# Mutating a minibinder against the antirestriction protein KlcA

A tryptophan on a helix of the bacterial antirestriction protein KlcA offers its broad indole ring to the 89-residue minibinder examined here. All structures and binding effects described below are predicted by computation, and none has been measured.

Target sequence: MNDEVIVTARKLTDYEERLMFMPKFFGQYWHLVENHTYNWMRKLSPENKSQYLSNALDKIEAHYDGGEWDFYELSNGGYFMDPNSREHYRISVQGNYFDGLLSAEAAGMVATSFVLAQLANSNLPFSERCCAYYHQLFDYASGHQEYAQFRAAID

Starting binder: SLKKKLIKRIQFYSDRKIVFLELYGGEDFDEEEREELFGLDDDFEYDENSDVYKIAVNYLKNTKNEKTKNLVKKYGEKIVIKYLMQRLV

Here is the predicted structure of the unmutated complex.
């Protein structure tokens, strides 16, 4: 029996569905999770060029500058969010020696992974769910065309 | 346009806060409890001269959405604006 399962992502476009998406995963804590996600993206994609490993990509305007985010439901029960103001974002993870340009989707997957890892190691009542969501997102990422960069960023 | 996209974002975050308060909001809250309900960050600062701020204030003043009007009436414009700015910038 072939038990290989391909994880797919569905981008939410319906306004009402988008309103209720994050509460579905986190209930009353969804504001906390979103705030952490925005803060991680600011840390990962700073405007200040000195926070990157090199100047090789400095000519490309690709830092996180706020903006609207999209939501993605994974077929395995997970999720991620991504910023949508740029097509690509420059991501810095100095501890993993990563400095690279990722699509908005891959950058969002990186930010979401860092948030879920952080919260999985917390004392919050939903920390075990964050661990499960982290692995569900990683399963999706393992089939993604930018997987090599994603894995290098979150190492 | 950028202004149209910004107005849609302001509407979206206002609607999400309304949904949250319908699901998890309580009865009467004091000022500190209200700030916690809105996830306000005491260290967050924003530019009141920015276009984002001016558009958000104008949206709240001119909205015809009764739930948004009631949100502002119940919790105060200051809290709602700070919440929106934390999501917009």
């Amino acid at each position: 029996m072939n038990d290989e399962v391909i994880v797919t992502a569905r981008k939410l476009t319906d306004y009402e569905e988008r309103l209720m998406f994050m509460p579905k995963f986190f209930g009353q804590y969804w504001h906390l999770v979103e705030n952490h996600t925005y803060n991680w993206m600011r840390k990962l994609s700073p405007e200040n060029k000195s926070q990157y490993l090199s100047n090789a990509l400095d000519k490309i305007e690709a830092h996180y500058d706020g903006g609207e985010w999209d939501f993605y439901e994974l077929s395995n029960g997970g999720y991620f969010m991504d910023p949508n103001s740029r097509e690509h974002y420059r991501i810095s993870v100095q501890g993993n020696y990563f400095d690279g340009l990722l699509s908005a989707e891959a950058a969002g997957m990186v930010a979401t992974s860092f948030v879920l890892a952080q919260l999985a190691n917390s004392n919050l009542p939903f920390s075990e769910r964050c661990c499960a969501y982290y692995h569900q997102l990683f399963d999706y990422a393992s089939g993604h065309q930018e997987y090599a960069q994603f894995r290098a960023a979150i190492d | 346009s950028l202004k149209k996209k910004l107005i849609k974002r302001i509407q979206f975050y206002s609607d999400r806060k309304i949904v949250f308060l319908e699901l998890y909001g309580g009865e009467d809250f004091d000022e500190e409890e209200r700030e916690e309900l809105f996830g306000l960050d005491d260290d967050f600062e924003y530019d009141e001269n920015s276009d984002v701020y001016k558009i958000a204030v104008n949206y709240l003043k001119n909205t015809k959405n009764e739930k948004t009007k009631n949100l502002v009436k119940k919790y105060g414009e200051k809290i709602v604006i700070k919440y929106l700015m934390q999501r917009l910038v």

That tryptophan, Trp30, shares the target site with Tyr15, Leu19, Met20, His31 and a loop containing Gly67. The starting binder meets them mainly through its first helix. Each step mutates the best design so far and is compared with it.

## 1. F20W and L23F

The binder's Phe20 rests against the target's Gln28, Trp30 and His31, while its Leu23 only grazes Met20. Enlarging both brings a large predicted loss, and the pair is dropped. No reliable bound arrangement emerges. Crowding is plausible, but either ring could be responsible.

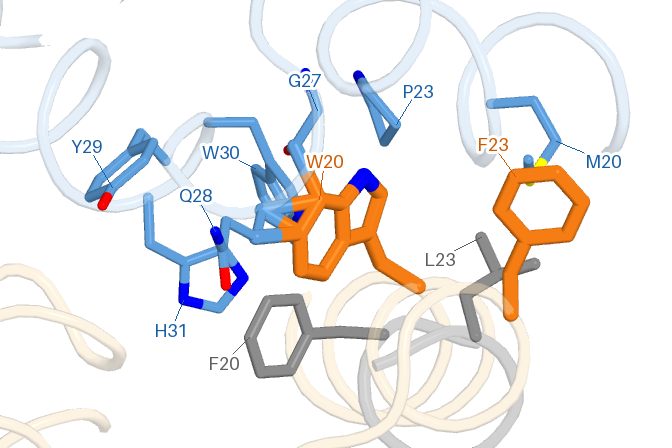
F20W and L23F near the target's Met20, Gln28, Trp30 and His31, with old side chains gray, new ones orange and target residues blue. Each close-up shows one of several predicted models, with close polar atoms joined by dashes; the description keeps to bonds found in a majority of the models.

## 2. V89L

The binder's terminal Val89 lies just within reach of the target's Arg42. With leucine there, predicted binding is essentially unchanged, so valine stays. Leu89 hydrogen-bonds to Arg42 through its backbone, which needs no particular side chain.

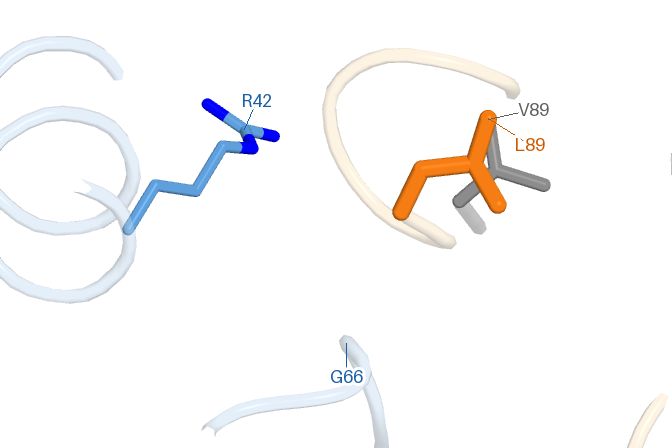
V89L beside the target's Arg42 and Gly66.

## 3. R16Y and L23N

The binder's Arg16 lies across the target's Leu19 and Trp30 and forms a salt bridge with Glu34, while Leu23 brushes Met20. The double mutant comes out behind in the prediction and is discarded. Its placement is uncertain. Tyrosine may fit poorly, or asparagine may be too polar for its surroundings.

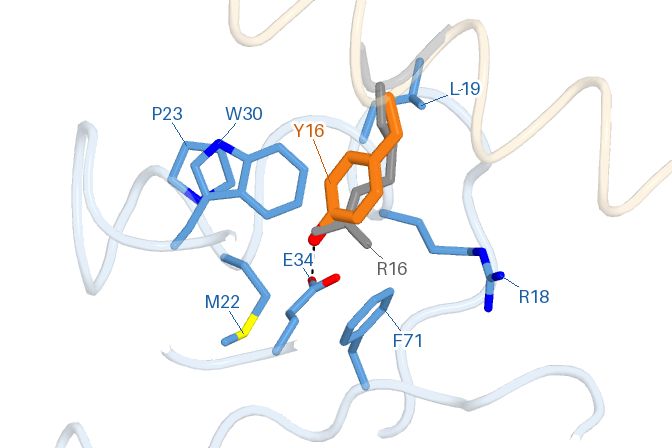
R16Y among the target's Leu19, Trp30 and Glu34.

## 4. R9N and S14A

Arg9 of the binder leans on the target's Gly67 and Glu68, whereas Ser14 has no lasting target contact. The modelled interface improves, and both mutations are kept.

Asn9 touches only Glu68, and Ala14 still has no steady partner. Elsewhere, the binder's Leu88 forms a backbone hydrogen bond with Gly67, its Gly39 bonds to Asn35, and its Phe44 reaches Arg42. A shorter residue 9 may let the binder's end approach the target loop, or alanine may steady the helix.

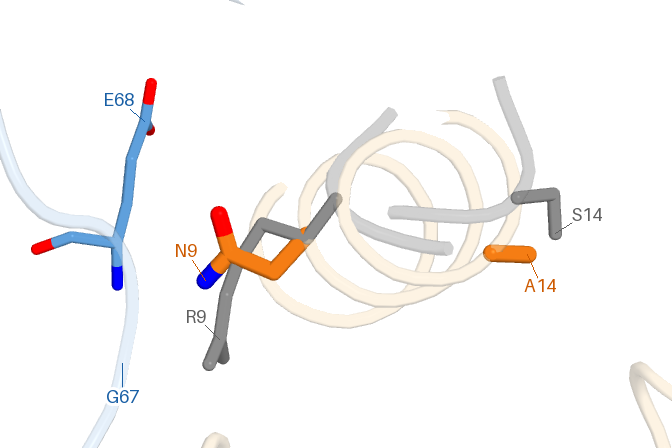
R9N and S14A with the target's Gly67 and Glu68.

## 5. R16S

The binder's Arg16 now hydrogen-bonds to the backbone of the target's Arg18, besides contacting Leu19, Trp30 and Glu34. Serine alone yields a predicted gain and is carried forward.

Ser16 hydrogen-bonds to the target's His31. The binder's Lys17 also engages His31, and its Tyr24 reaches Trp30. A small polar side chain probably lets the helix settle against these rings, outweighing the lost salt bridge.

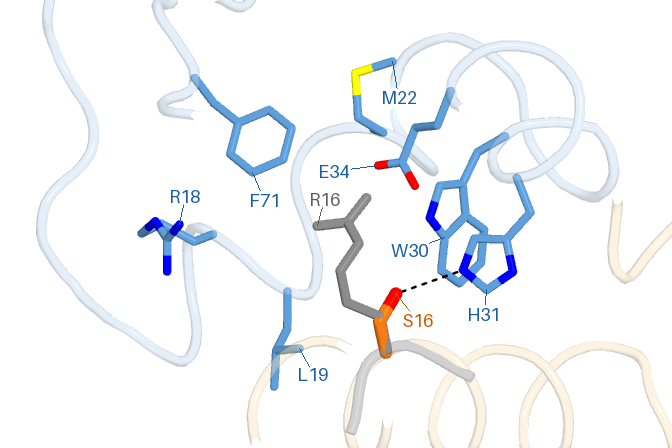
R16S amid the target's Arg18, Trp30, His31 and Glu34.

## 6. F12L and L37M

The binder's Phe12 nestles among the target's Tyr15, Arg18, Leu19 and Phe71, while Leu37 on its second helix has no consistent partner. Predicted binding is much weaker, and neither mutation is kept. The model finds no dependable docking. Leucine may underfill the space the ring occupied, though L37M could contribute.

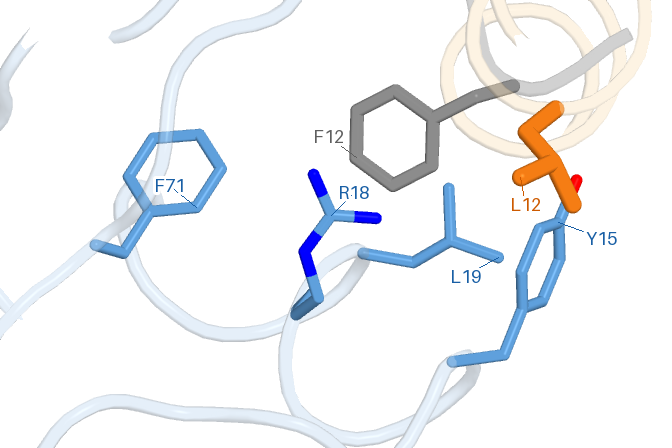
F12L, overlaid on the earlier pose, with the target's Tyr15, Arg18, Leu19 and Phe71.

## 7. F12L and Y24L

Here the binder's Phe12, with the same neighbours, changes together with Tyr24, which covers the target's Gly27, Gln28 and Trp30. This variant falls far behind in the prediction and is set aside. Its position on the target is again unresolved. The recurrence casts suspicion on F12L, without isolating it.

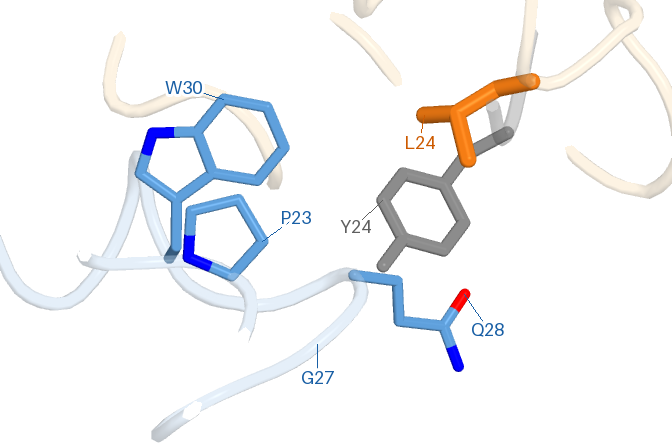
Y24L, overlaid on the earlier pose, near the target's Gly27, Gln28 and Trp30.

## 8. Y13N and Y24I

The binder's Tyr13 hydrogen-bonds to the backbone of the target's Gly67, and Tyr24 lies over Gly27, Gln28 and Trp30. Replacing both causes a large predicted loss, so the tyrosines remain. No trustworthy complex is obtained. Asparagine may be too short to reach Gly67, and isoleucine lacks a flat face to lay against the target.

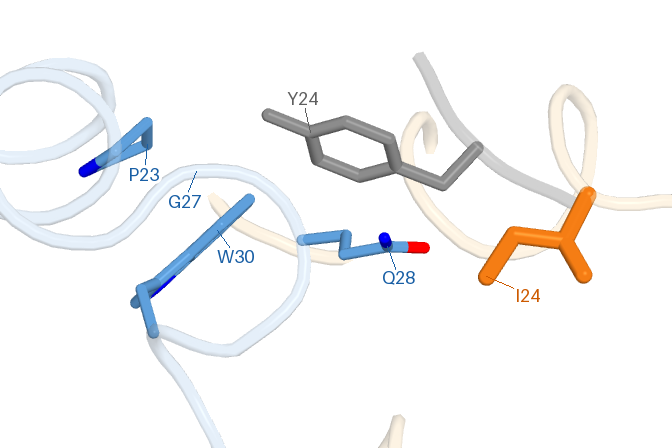
Y24I, overlaid on the earlier pose, beside the target's Gly27, Gln28 and Trp30.

## 9. L40I and L88A

Leu40, in a binder loop, makes no stable target contact, and Leu88 shares a backbone hydrogen bond with the target's Gly67. The modelled interface deteriorates sharply, and the pair is rejected. No clear binding mode remains. The contacts do not explain this, since alanine could make the same backbone bond.

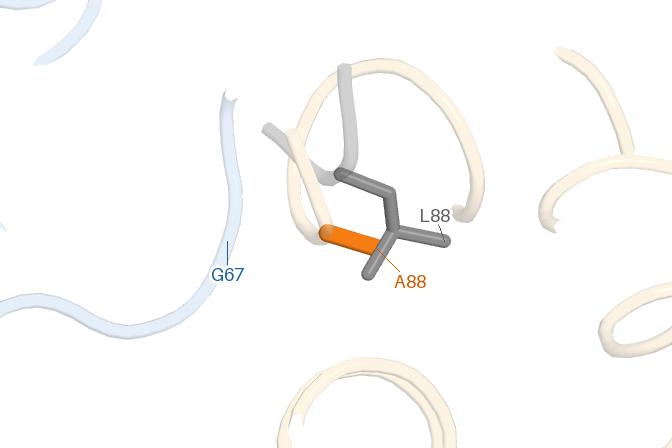
L88A, overlaid on the earlier pose, next to the target's Gly67.

## 10. K17L and V19I

The binder's Lys17 touches and hydrogen-bonds to the target's His31, while Val19 sits against Leu19 and Met20. The result is a large predicted gain, making this the best design so far.

Ile19 keeps valine's contacts and extends to Trp30, whereas Leu17 scarcely meets His31. The binder's Ser16 and Leu23 also engage Trp30, and its Asp41 bonds to Asn35, although the Leu88 bond to Gly67 disappears. Isoleucine's extra carbon may complete a nonpolar cluster around the indole, but neither mutation is tested alone.

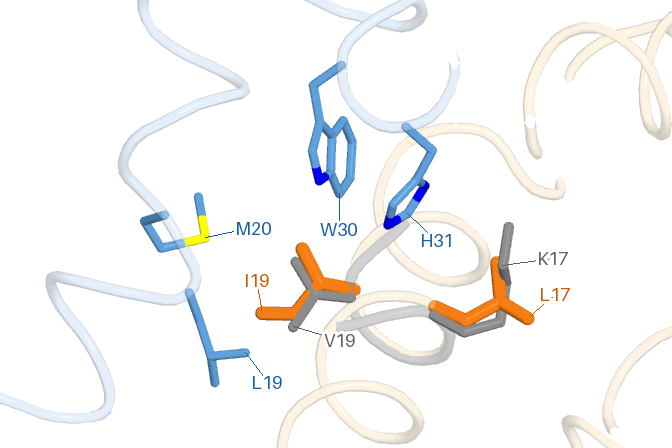
V19I and K17L with the target's Leu19, Met20, Trp30 and His31.

## 11. D15L and L17Y

The binder's Asp15 hydrogen-bonds to the target's Tyr15 and touches Leu19, while Leu17 skims His31. Predicted binding weakens greatly, and both mutations are abandoned.

Leu15 retains the Leu19 contact but has no group to bond with Tyr15, and Tyr17 remains marginal. The binder's Phe12, Tyr13 and Ser16 lose their links to Phe71, Gly67 and Trp30, respectively. Removing a polar anchor may have shifted the helix.

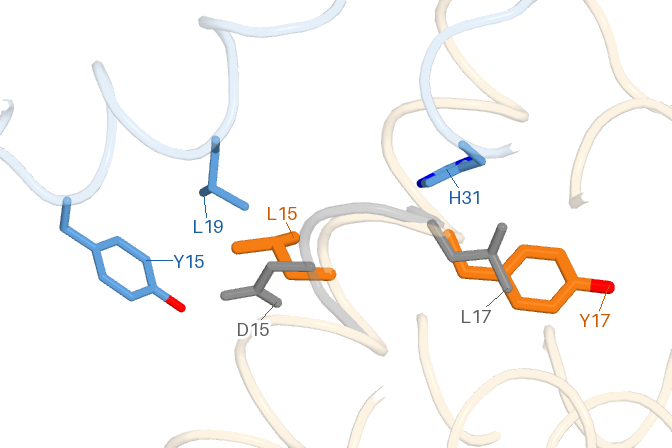
D15L and L17Y near the target's Tyr15, Leu19 and His31.

## 12. D15E and Q86A

The binder's Asp15, partner of the target's Tyr15 and Leu19, changes alongside Gln86, which hydrogen-bonds to Asn35 and, through its backbone, to Arg42. The pair comes out far behind in the prediction and is not retained.

Neither new residue holds a steady target contact, and the binder's Ser16 loses its bonds to Trp30 and His31. Glutamate keeps the charge but may be too long, while alanine removes an amide suited to Asn35.

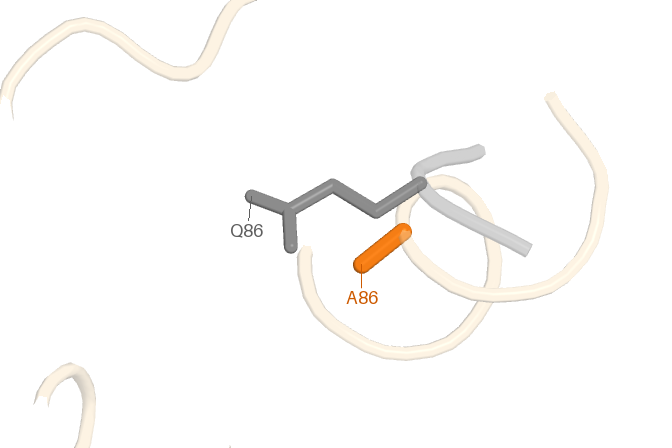
Q86A, with the old binder overlaid on the new pose and no target residue close enough to draw.

## 13. S16R

The binder's Ser16 hydrogen-bonds to the target's Trp30 and His31. Restoring arginine gives a predicted loss, so serine stays.

Arg16 recovers the Glu34 salt bridge and the bond to Arg18's backbone, but the binder's Ile19 loses touch with Trp30. As in step 5, a close fit at the rings appears to matter more than charge pairing.

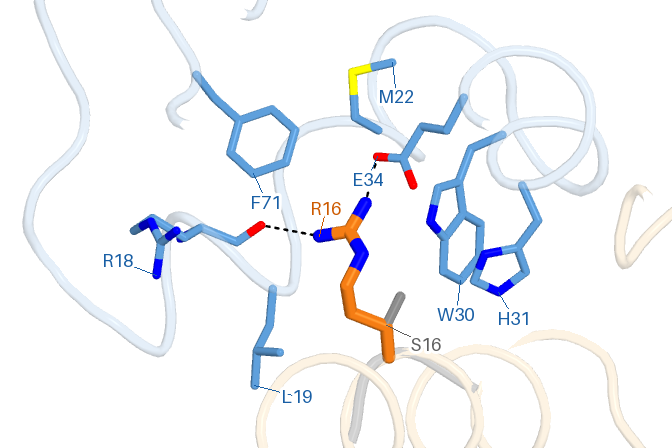
S16R among the target's Arg18, Trp30, His31 and Glu34.

## 14. L23I and E36M

The binder's Leu23 rests on the target's Trp30, and Glu36 only just reaches Leu32. The variant comes out about level in the prediction and is not adopted. Ile23 loses steady target contact, while Met36 settles against Tyr29 and Leu32. These effects may cancel, or both may be minor.

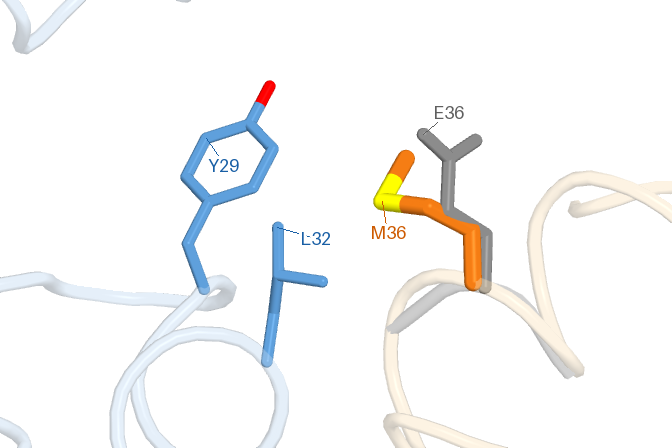
E36M beside the target's Tyr29 and Leu32.

## 15. Y24W and G39A

The binder's Tyr24 covers the target's Gly27, Gln28 and Trp30 and hydrogen-bonds to Gln28's backbone, while Gly39 bonds to Asn35 through its own backbone. The modelled interface deteriorates, and the pair is dropped.

Trp24 keeps the same neighbours and still bonds to Gln28, and Ala39 adds packing against Asn35. However, the binder's Leu23 leaves Trp30. The larger ring may displace it, or alanine may strain the loop.

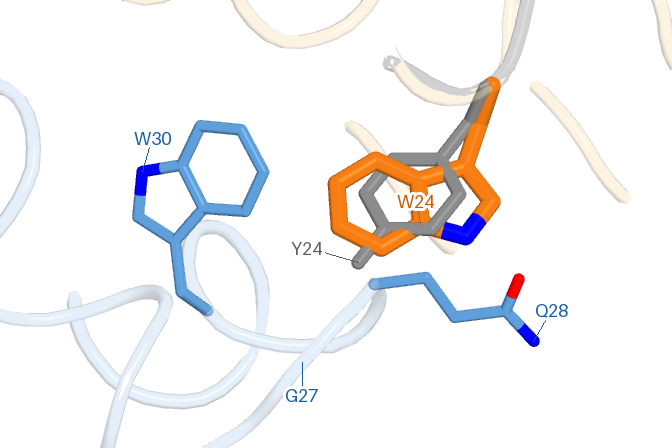
Y24W against the target's Gly27, Gln28 and Trp30.

## 16. N9R and R87F

The binder's Asn9 touches the target's Glu68, while Arg87 lies against Tyr38 and shares a backbone hydrogen bond with Gly67. A large predicted loss follows, and neither mutation is kept.

Arg9 bonds to Gly67's backbone, and Phe87 contacts His31, Asn35 and Tyr38. The binder's Tyr13 switches from Gly67 to Tyr38, and its Ile19 and Leu23 both leave Trp30. The new contacts seem to come at the expense of the central cluster.

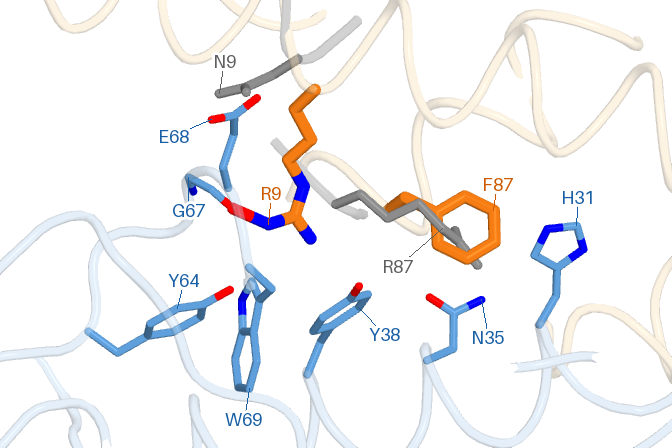
R87F and N9R with the target's His31, Asn35, Tyr38, Gly67 and Glu68.

## The resulting design and what KlcA asks of a binder

The best design overall comes from step 10 and carries R9N, S14A, R16S, K17L and V19I. Its interface is modelled with confidence, and its predicted binding is much stronger than that of the starting binder.

Final binder: SLKKKLIKNIQFYADSLIIFLELYGGEDFDEEEREELFGLDDDFEYDENSDVYKIAVNYLKNTKNEKTKNLVKKYGEKIVIKYLMQRLV

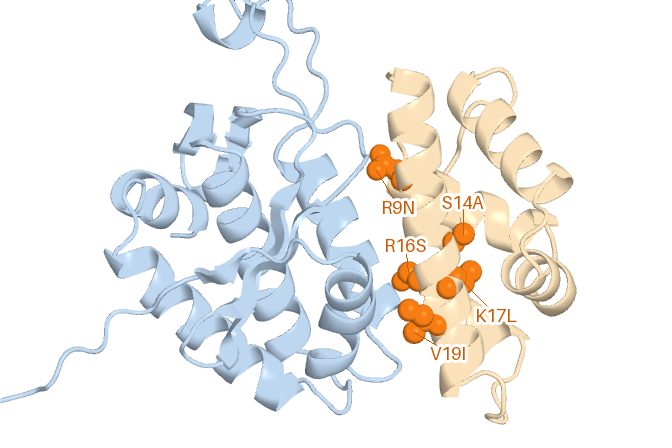
The final complex, with the target pale blue, the binder pale orange and side chains that differ from the start as orange spheres.

The predictions favor a helix fitted closely around the target's Trp30. At binder position 16, small polar serine bonds to Trp30 and His31 and outperforms arginine, the best-isolated preference here. Nonpolar Ile19, Phe20 and Leu23 and aromatic Tyr24 on the binder surround the indole.

The remaining preferences rest largely on paired mutations. They point to an aromatic ring at binder position 12 for the target's Tyr15, Leu19 and Phe71, a short aspartate at 15 to bond with Tyr15, and tyrosine at 13 to reach Gly67. Binder residues Gly39, Asp41 and Gln86 supply hydrogen bonds to Asn35.

The predictions argue against arginine at binder positions 9 and 16, aliphatic replacements for Phe12 or Tyr24, and larger rings at 20 or 24. Above all, they discourage adding contacts elsewhere at the cost of the fit around Trp30.